Biochemist: The target is a cation transporter from the Bacteroidota/Chlorobiota group, possibly just one domain: MDTTETNTTLSATETLTIAGMSCGQCVVAVRQALQELEGIEVQNVTIGSAQIRRDPARATNQQLTEAIEDAGYTLGGIH

The starting binder is an antibody Fv: VH: EVQLQESGPSLVKPSQTLSLTCSVTGDSIIIRAKSWIRKFPGNKLEYMGYIRAFGETFYHPSLKSRISITRDTSKNQYYLQLNSVTTEDTATYYCARGRTRYWGQGTSVTVSS VL: DIVLTQSPATLSVTPGDSVSLSCRASQSISKRLHWYQQKSHESPRLLIKYASTLMSGIPSRFSGSGSGTDFTLSINSVETEDFGMYFCQQRKAPPFTFGGGTKLEIK

Predicted complex (target, then binder):
Amino acid sequence: MDTTETNTTLSATETLTIAGMSCGQCVVAVRQALQELEGIEVQNVTIGSAQIRRDPARATNQQLTEAIEDAGYTLGGIH
Amino acid sequence: EVQLQESGPSLVKPSQTLSLTCSVTGDSIIIRAKSWIRKFPGNKLEYMGYIRAFGETFYHPSLKSRISITRDTSKNQYYLQLNSVTTEDTATYYCARGRTRYWGQGTSVTVSS
Amino acid sequence: DIVLTQSPATLSVTPGDSVSLSCRASQSISKRLHWYQQKSHESPRLLIKYASTLMSGIPSRFSGSGSGTDFTLSINSVETEDFGMYFCQQRKAPPFTFGGGTKLEIK
Repeated sequence: MDTTETNTTLSATETLTIAGMSCGQCVVAVRQALQELEGIEVQNVTIGSAQIRRDPARATNQQLTEAIEDAGYTLGGIH
Repeated sequence: EVQLQESGPSLVKPSQTLSLTCSVTGDSIIIRAKSWIRKFPGNKLEYMGYIRAFGETFYHPSLKSRISITRDTSKNQYYLQLNSVTTEDTATYYCARGRTRYWGQGTSVTVSS
Repeated sequence: DIVLTQSPATLSVTPGDSVSLSCRASQSISKRLHWYQQKSHESPRLLIKYASTLMSGIPSRFSGSGSGTDFTLSINSVETEDFGMYFCQQRKAPPFTFGGGTKLEIK
């Protein structure tokens, strides 16, 4: 870990494809599920999709998948 | 620490409704779905359905005509109702959270006259 | 429904043997396959998530592999506490079905 001039650099915007979302409350649930992760900025959530920026070492692909699926949805892909 | 505990009757007569409660403690993360799963005699597991944080449900197609999963978020309790039970509904019933990492201890239910 | 077929149904072994348990899905589930152990009078315990990720606190003699339709749970040098039922579960699409189980028993 570099502690002298360390900047936490979030990724470019990535789009998550999310199956099983059918309503506005689903958007709230998905946003909250993603916001529980460390190292993530949740930019937008719509039915079927979320846009995020993240530190991939702190919010990994598997952790994104776990967060979505624990809430009862399915992560289709990360783009 | 998240804990789940099933409660309800251990004996139900055929044609009656089975009603079970799942009490969740130690869980500040309410957005995770809650599931009901049962294990039949003979060690077969059946995923019965889930309820999402805001009340949306999914039911196994074979149970859809008889099952209801509901919740009371103020008590952090989740409910299973299974109508018109037969002896084939005799099983140990579990509630679980998320990817089924957290399971209750299970409650044994016998359907018998 | 996505069907999971586990084989063998029963596996009789001596402690110290190494074993492999099979789970085959009726369609691709990518890596959305989880393995559980259930001993007598206990709740199921999640051993391996996402085909190959070992859960915290599970001994390293357990490992998982596979993707798509064919998955394997391996136990290197079975110990006496490992005897019991093993189930796979898919979480690609609801209903999140389980396999029929493999009973690991002492020979």

How does it sit?

Structural biologist: Every structure and outcome here is a computed prediction, with nothing measured. Numbering is sequential along each chain. Binder residues carry HC or LC, for heavy or light chain; unprefixed residues are the target's.

The Fv meets an acidic helical face. HC Arg32 forms salt bridges with Glu36 and Asp70, HC Arg99 with Glu66 and Asp70, LC Lys49 with Glu66, and LC Arg32 with Glu69. LC Tyr50 lies along Gln62, Thr65 and Glu66, while HC Ile31 and HC Phe54 cover the helix running through Gln25 and Gln32. HC Arg52 reaches the loop backbone at Gly20 and Gly72.

Biochemist: The first round combines HC R32P, HC G98W and LC T53Q. Does that weaken or strengthen the association?

Structural biologist: It is predicted to weaken it greatly. No reliable pose emerges, so the new contacts are unknown. Proline in CDR-H1 cannot make the arginine's salt bridges, and tryptophan may crowd CDR-H3 near Asp70, but the blame cannot be apportioned.

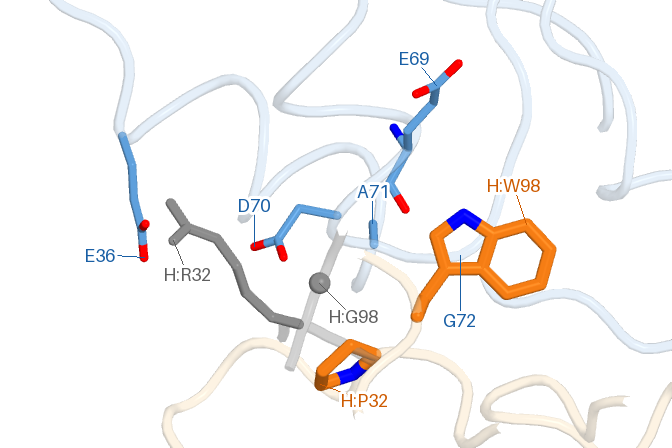
HC R32P and HC G98W near Glu36, Glu69 and Asp70, with old side chains gray, new ones orange and target residues blue. Throughout, dashed lines are the polar contacts of just the one model drawn; the text follows the consensus of the predictions, so the two can differ.

Biochemist: Take LC R91T. True or false: it binds less tightly than the parent sequence.

Structural biologist: False; it is predicted to bind more tightly, and it becomes the parent sequence. Either residue at this CDR-L3 position only grazes Glu69. However, HC Arg99 trades its salt bridges for hydrogen bonds to the backbone of Glu69 and Tyr73, and HC Arg101 picks up Glu66. Removing a bulky cation may let CDR-H3 settle differently.

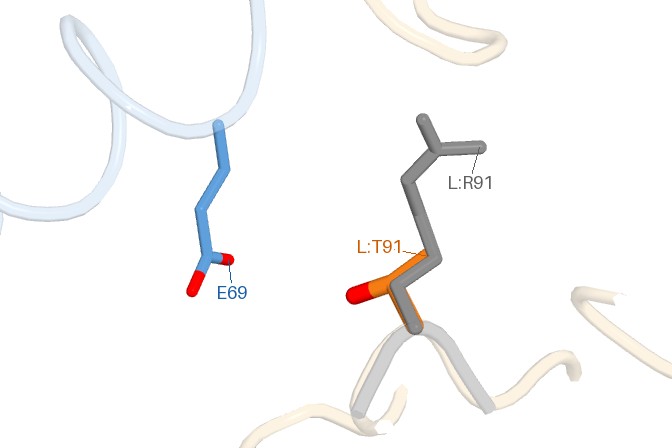
LC R91T beside Glu69.

Biochemist: Consider HC I31T, HC R32E and LC Y50H. Do they raise, lower or preserve binding?

Structural biologist: They lower it in the model, so the parent sequence stays. HC Thr31 adds a hydrogen bond to Glu36, but HC Glu32 gives up the salt bridge there and puts negative charge near Asp70, a plausible penalty. LC His50 still bonds to Glu69 but leaves Gln62 and Glu66.

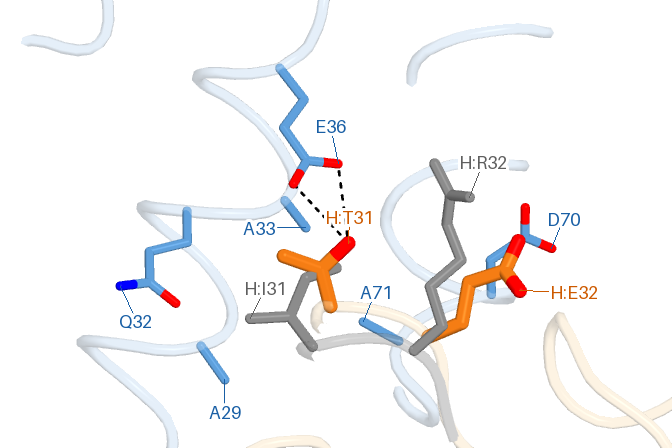
HC I31T and HC R32E near Gln32, Glu36 and Asp70.

Biochemist: How would you characterise HC R32K, HC R52A and LC I29V?

Structural biologist: Predicted binding is impaired. HC Lys32 keeps the arginine's contacts, and LC position 29 stays off the target. HC Ala52, in CDR-H2, loses the hydrogen bonds to Gly20 and Gly72. Although HC Ala53 gains a backbone bond to Ala71, HC Ile31 comes away from its helix, so the losses may outweigh the gain.

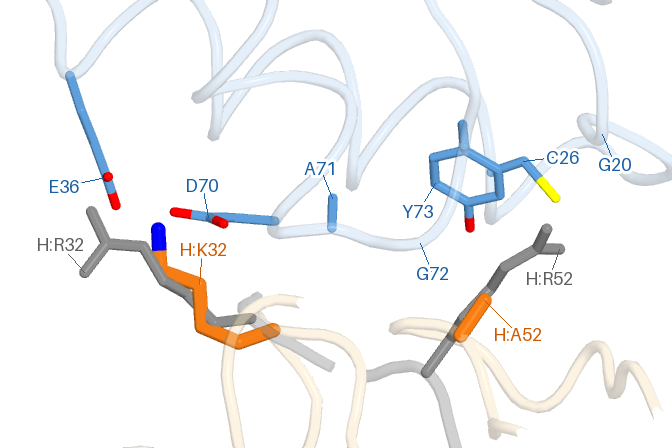
HC R52A and HC R32K near Gly20, Glu36, Asp70 and Gly72.

Biochemist: How does a variant with HC I30T, HC R32K and LC R32K rank against the parent sequence?

Structural biologist: Above it in predicted binding, and all three carry forward. HC Lys32 now pairs with Asp70 rather than Glu36. LC Lys32, in CDR-L1, keeps the Glu69 salt bridge but loses a backbone bond to Leu75. HC position 30 makes no lasting contact. Both lysines suit the acidic surface, though these contacts don't explain the improvement.

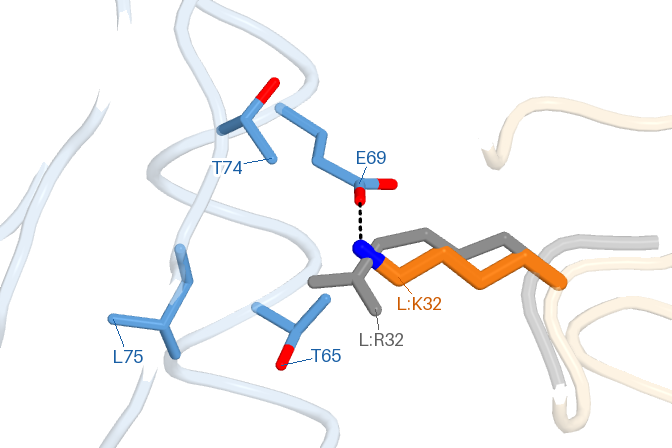
LC R32K near Glu69 and Leu75.

Biochemist: With HC R52A and HC F58V, would you expect a destabilised complex?

Structural biologist: Yes, likely by a large margin. HC Ala52 again drops the backbone bonds, HC Ile31 leaves Gln32 and Ala33, and HC Lys32 loses its Asp70 salt bridge. HC position 58 has no stable contact either way, so any effect there is probably indirect.

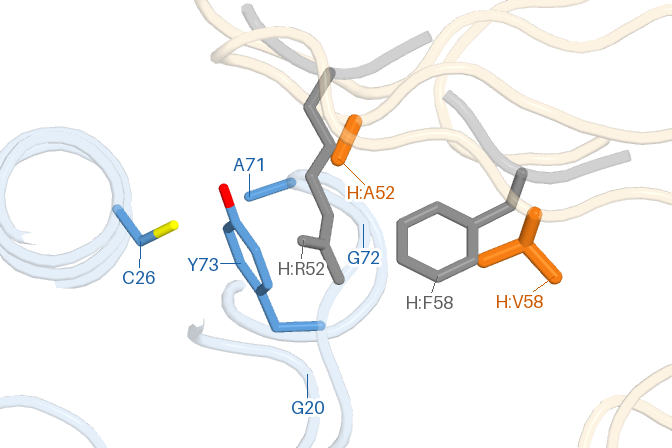
HC R52A and HC F58V, with Gly20, Gly72 and Tyr73.

Biochemist: Do HC A33T, HC F54I and HC R99Y weaken or strengthen the association?

Structural biologist: They weaken it sharply in the prediction. HC Thr33 adds backbone bonds to Ala71 and Gly72. HC Tyr99 also bonds to Gly72, replacing the arginine's bonds to Glu69 and Tyr73, while HC Tyr50 loses its own Gly72 bond. HC Ile54 shifts off Val28 and Ala29 toward Cys26. The new polar contacts may simply displace better ones.

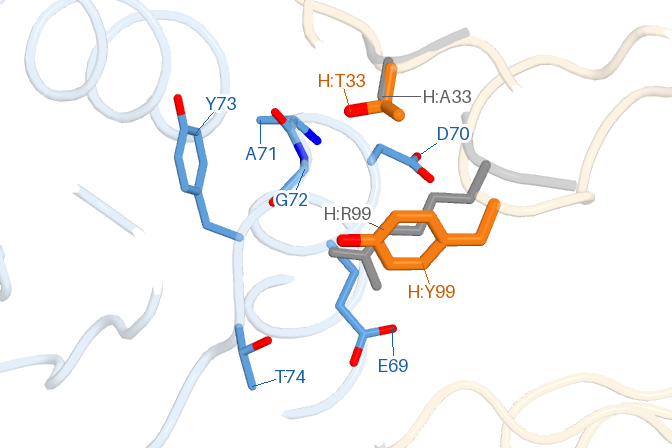
HC R99Y and HC A33T around Glu69, Ala71, Gly72 and Tyr73.

Biochemist: Now HC G98S, LC Y50F and LC T53N. True or false: binding is less tight.

Structural biologist: True, as modelled. HC Ser98 rests against Asp70, and LC Asn53 retains the threonine's hydrogen bond to Gln62. LC Phe50, in CDR-L2, lacks the hydroxyl that bonded to Glu69 and also loses touch with Gln62, which could account for some of the decline.

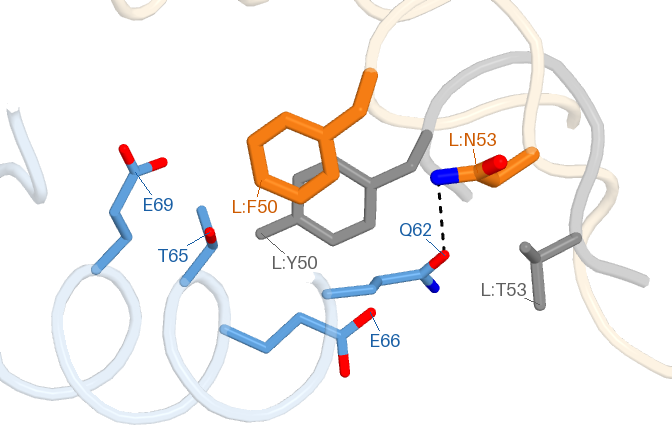
LC Y50F and LC T53N near Gln62, Thr65, Glu66 and Glu69.

Biochemist: Consider HC I31E, LC K32L and LC T53N. Is binding raised, lowered or preserved?

Structural biologist: Predicted binding is much lower, and the pose is too uncertain to read. From chemistry alone, HC Glu31 would bring negative charge near Glu36, and LC Leu32 could not form the salt bridge with Glu69.

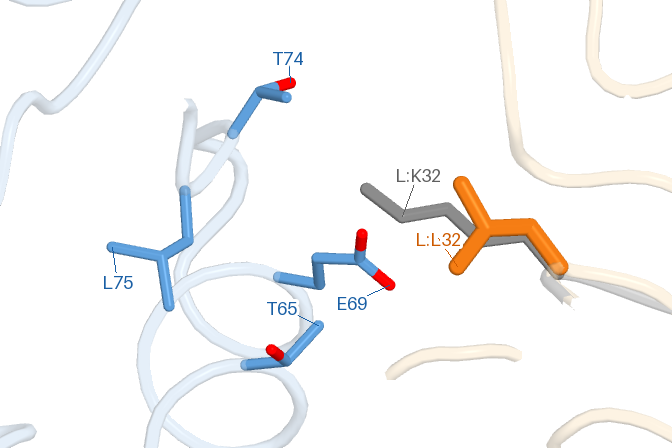
LC K32L laid onto the earlier design's pose, near Glu69 and Leu75.

Biochemist: Characterise the outcome of HC G98Y alone.

Structural biologist: Severely impaired binding is predicted. Where glycine just brushed Asp70, tyrosine presses against Glu69 and Gly72. HC Arg97 gains an Asp70 salt bridge, but HC Lys32 loses its own, HC Ile31 leaves Gln32, and HC Tyr50 loses its Gly72 bond. I infer that a ring here unsettles the surrounding loops.

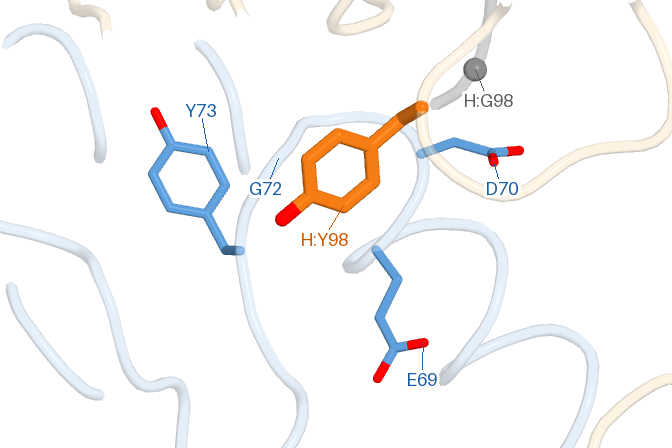
HC G98Y near Glu69, Asp70 and Gly72.

Biochemist: Where does the combination of HC E56F, HC G98R and LC T53G rank?

Structural biologist: Far below the parent sequence in predicted binding. HC Arg98 makes a salt bridge with Glu69, yet HC Lys32 loses its bridge to Asp70, and HC Tyr50 and HC Arg52 lose their Gly72 bonds, echoing the previous round. HC Phe56 swaps a Ser22 hydrogen bond for contact with Cys23, and LC Gly53 abandons Gln62.

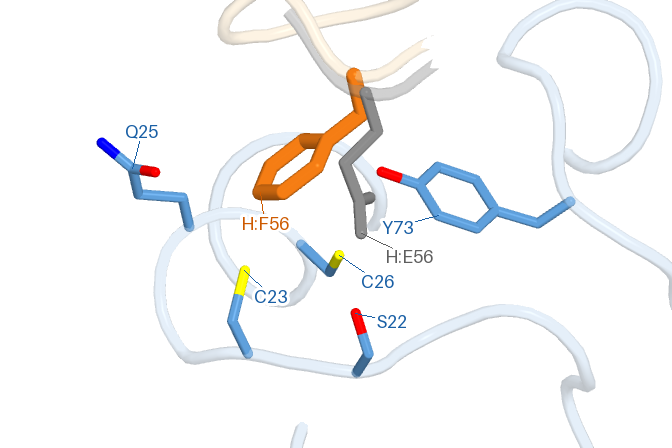
HC E56F near Ser22 and Cys23.

Biochemist: Would you expect HC R99L with LC P94R to destabilise the complex?

Structural biologist: No, it is likely stabilised, and this becomes the parent sequence. HC Leu99 gives up the arginine's backbone bonds but still sits against Glu69. In CDR-L3, where proline made no lasting contact, LC Arg94 bonds to Thr74 and the Gly72 backbone. The LC may be taking over polar work from CDR-H3, though neither mutation is tested alone.

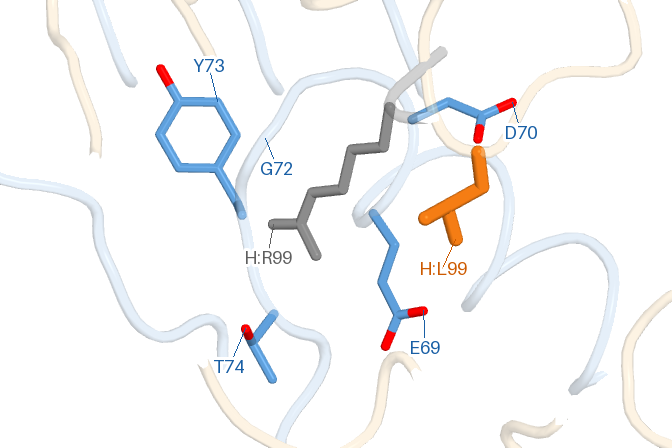
HC R99L near Glu69, Gly72 and Tyr73.

Biochemist: Do HC E56G, HC G98S and HC L99R weaken or strengthen the association?

Structural biologist: They weaken it, by prediction. HC Gly56 loses a marginal contact, and HC Ser98 meets Asp70. The restored HC Arg99 forms a salt bridge with Glu69, but LC Arg94 loses its Gly72 bond. The two arginines may compete for neighbouring space.

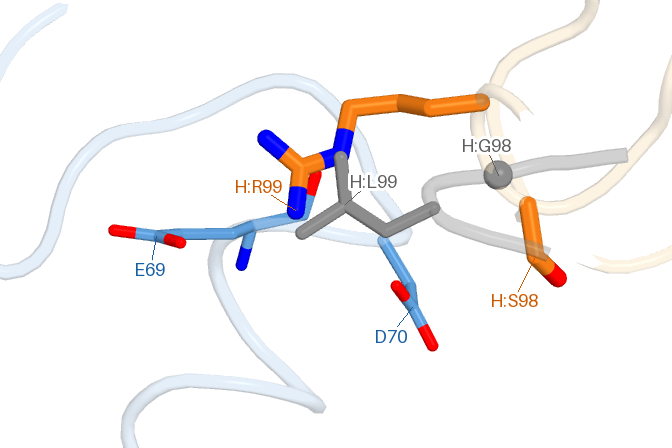
HC L99R and HC G98S beside Glu69 and Asp70.

Biochemist: For HC I31R, HC L99R and LC R94L, true or false: binding is less tight.

Structural biologist: True in the model. HC Arg31 exchanges contact with Gln32 and Ala33 for a Glu36 salt bridge, and HC Arg99 bonds to the Glu69 backbone. LC Leu94 cannot make the hydrogen bonds to Gly72 and Thr74, a plausible cost.

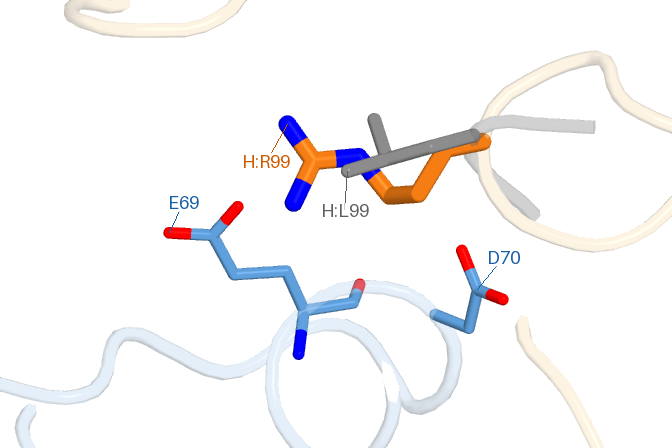
HC L99R beside Glu69 and Asp70.

Biochemist: Consider HC Y50E, HC F54Y and LC Y50T. Do they raise, lower or preserve binding?

Structural biologist: They lower predicted binding substantially. HC Tyr54 adds a hydrogen bond to Gln32, but HC Glu50 scarcely reaches Gly72 and LC Thr50 leaves the target altogether. Bonds from LC Thr53 and LC Arg94 disappear too. Losing both position 50 tyrosines probably removes support on both sides of the site.

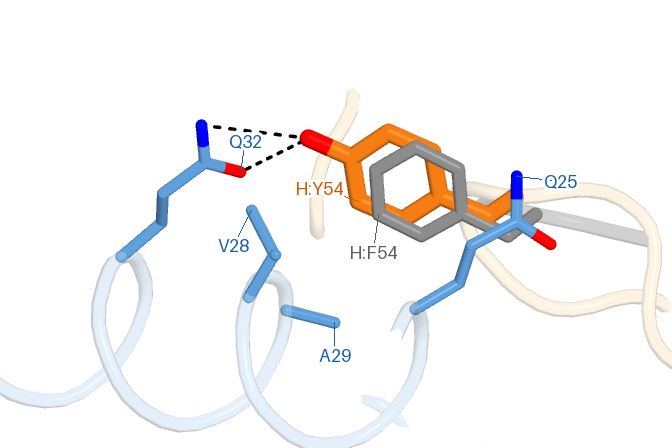
HC F54Y against Gln25, Val28, Ala29 and Gln32.

Biochemist: How would you characterise HC I31R, HC R52A and HC F54G?

Structural biologist: Predicted binding improves, making this the parent sequence. HC Arg31 pairs with Glu36. HC Ala52 loses the arginine's hydrogen bonds and HC Gly54 loses the ring's helix contacts, but backbone bonds form from HC Gly54 to Tyr73 and from HC Ala53 to Ala71. HC Glu56 also bonds to the Ser22 backbone.

Trimming both side chains may let CDR-H2 lie closer. HC R52A and HC I31R each appeared in losing combinations, so context seems to matter.

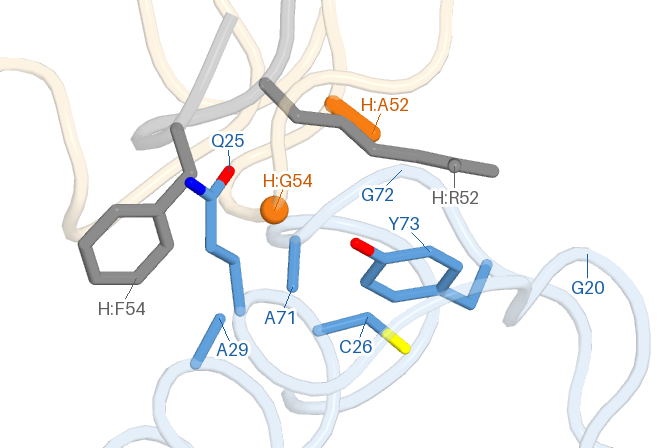
HC R52A and HC F54G near Gln25, Ala71, Gly72 and Tyr73.

Biochemist: How should a variant with HC R31F, HC A33K and LC T53M be ranked?

Structural biologist: About level in predicted binding, so the parent sequence stays. HC Phe31 replaces the salt bridge with packing against Gln32 and Glu36, and LC Met53 touches Gln62 without hydrogen bonding. HC Lys33 adds a bond to the Glu69 backbone. HC Lys32 regains its Asp70 salt bridge while HC Arg101 loses its bridges, so the changes may cancel.

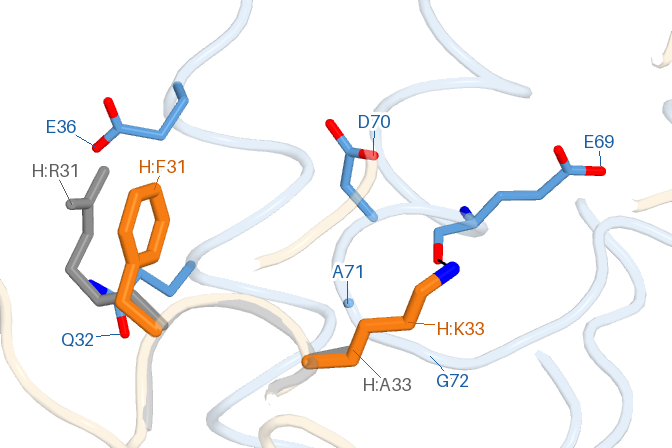
HC A33K and HC R31F near Gln32, Glu36, Glu69 and Asp70.

Biochemist: Would you expect HC R101K to destabilise the complex?

Structural biologist: No, stability likely stays about the same, and arginine is retained. The lysine loses the CDR-H3 salt bridges with Glu66 and Asp70 and makes no stable contact. The contacts don't explain why that costs so little.

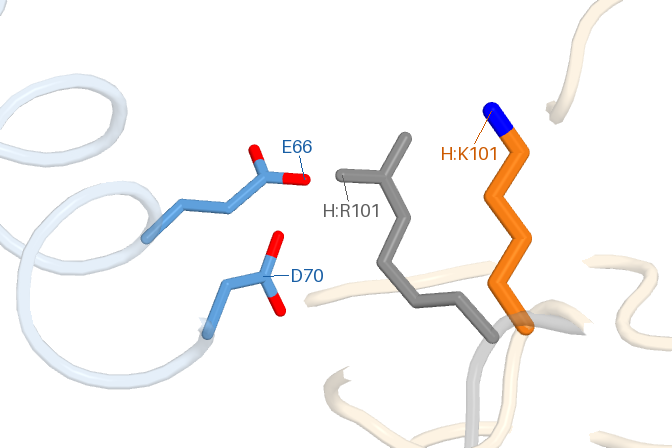
HC R101K near Glu66 and Asp70.

Biochemist: Which design comes out best overall?

Structural biologist: The one from round 16, predicted to bind far better than the start, with a confidently modelled interface: VH: EVQLQESGPSLVKPSQTLSLTCSVTGDSITRKAKSWIRKFPGNKLEYMGYIAAGGETFYHPSLKSRISITRDTSKNQYYLQLNSVTTEDTATYYCARGLTRYWGQGTSVTVSS VL: DIVLTQSPATLSVTPGDSVSLSCRASQSISKKLHWYQQKSHESPRLLIKYASTLMSGIPSRFSGSGSGTDFTLSINSVETEDFGMYFCQQTKARPFTFGGGTKLEIK

It carries HC I30T, I31R, R32K, R52A, F54G and R99L, plus LC R32K, R91T and P94R.

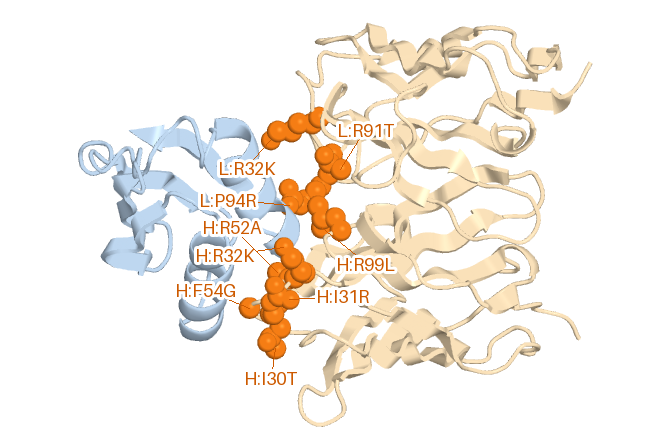
The whole final complex, with the target pale blue, the binder pale orange and side chains that differ from the start as orange spheres.

Biochemist: What does this target want from a binder?

Structural biologist: The predictions favor cations facing its acidic helices: HC Lys32 by Asp70, LC Lys32 at Glu69 and LC Lys49 at Glu66. HC Arg31 and HC Arg101 supply further salt bridges, though both appear replaceable. They favor tyrosine at position 50 of each chain, for packing and hydrogen bonding, and HC Leu99 alongside LC Arg94, which reaches Thr74. Small residues at HC positions 52 through 54, taken together, suit the Ala71 to Tyr73 loop, with HC Glu56 bonding to Ser22 and Tyr73.

They also favor keeping HC Gly98 and a small residue such as threonine at LC position 91, and avoiding acids at HC positions 31 and 32. Most of these preferences come from combined mutations, and an added contact seems to help little when it displaces its neighbours.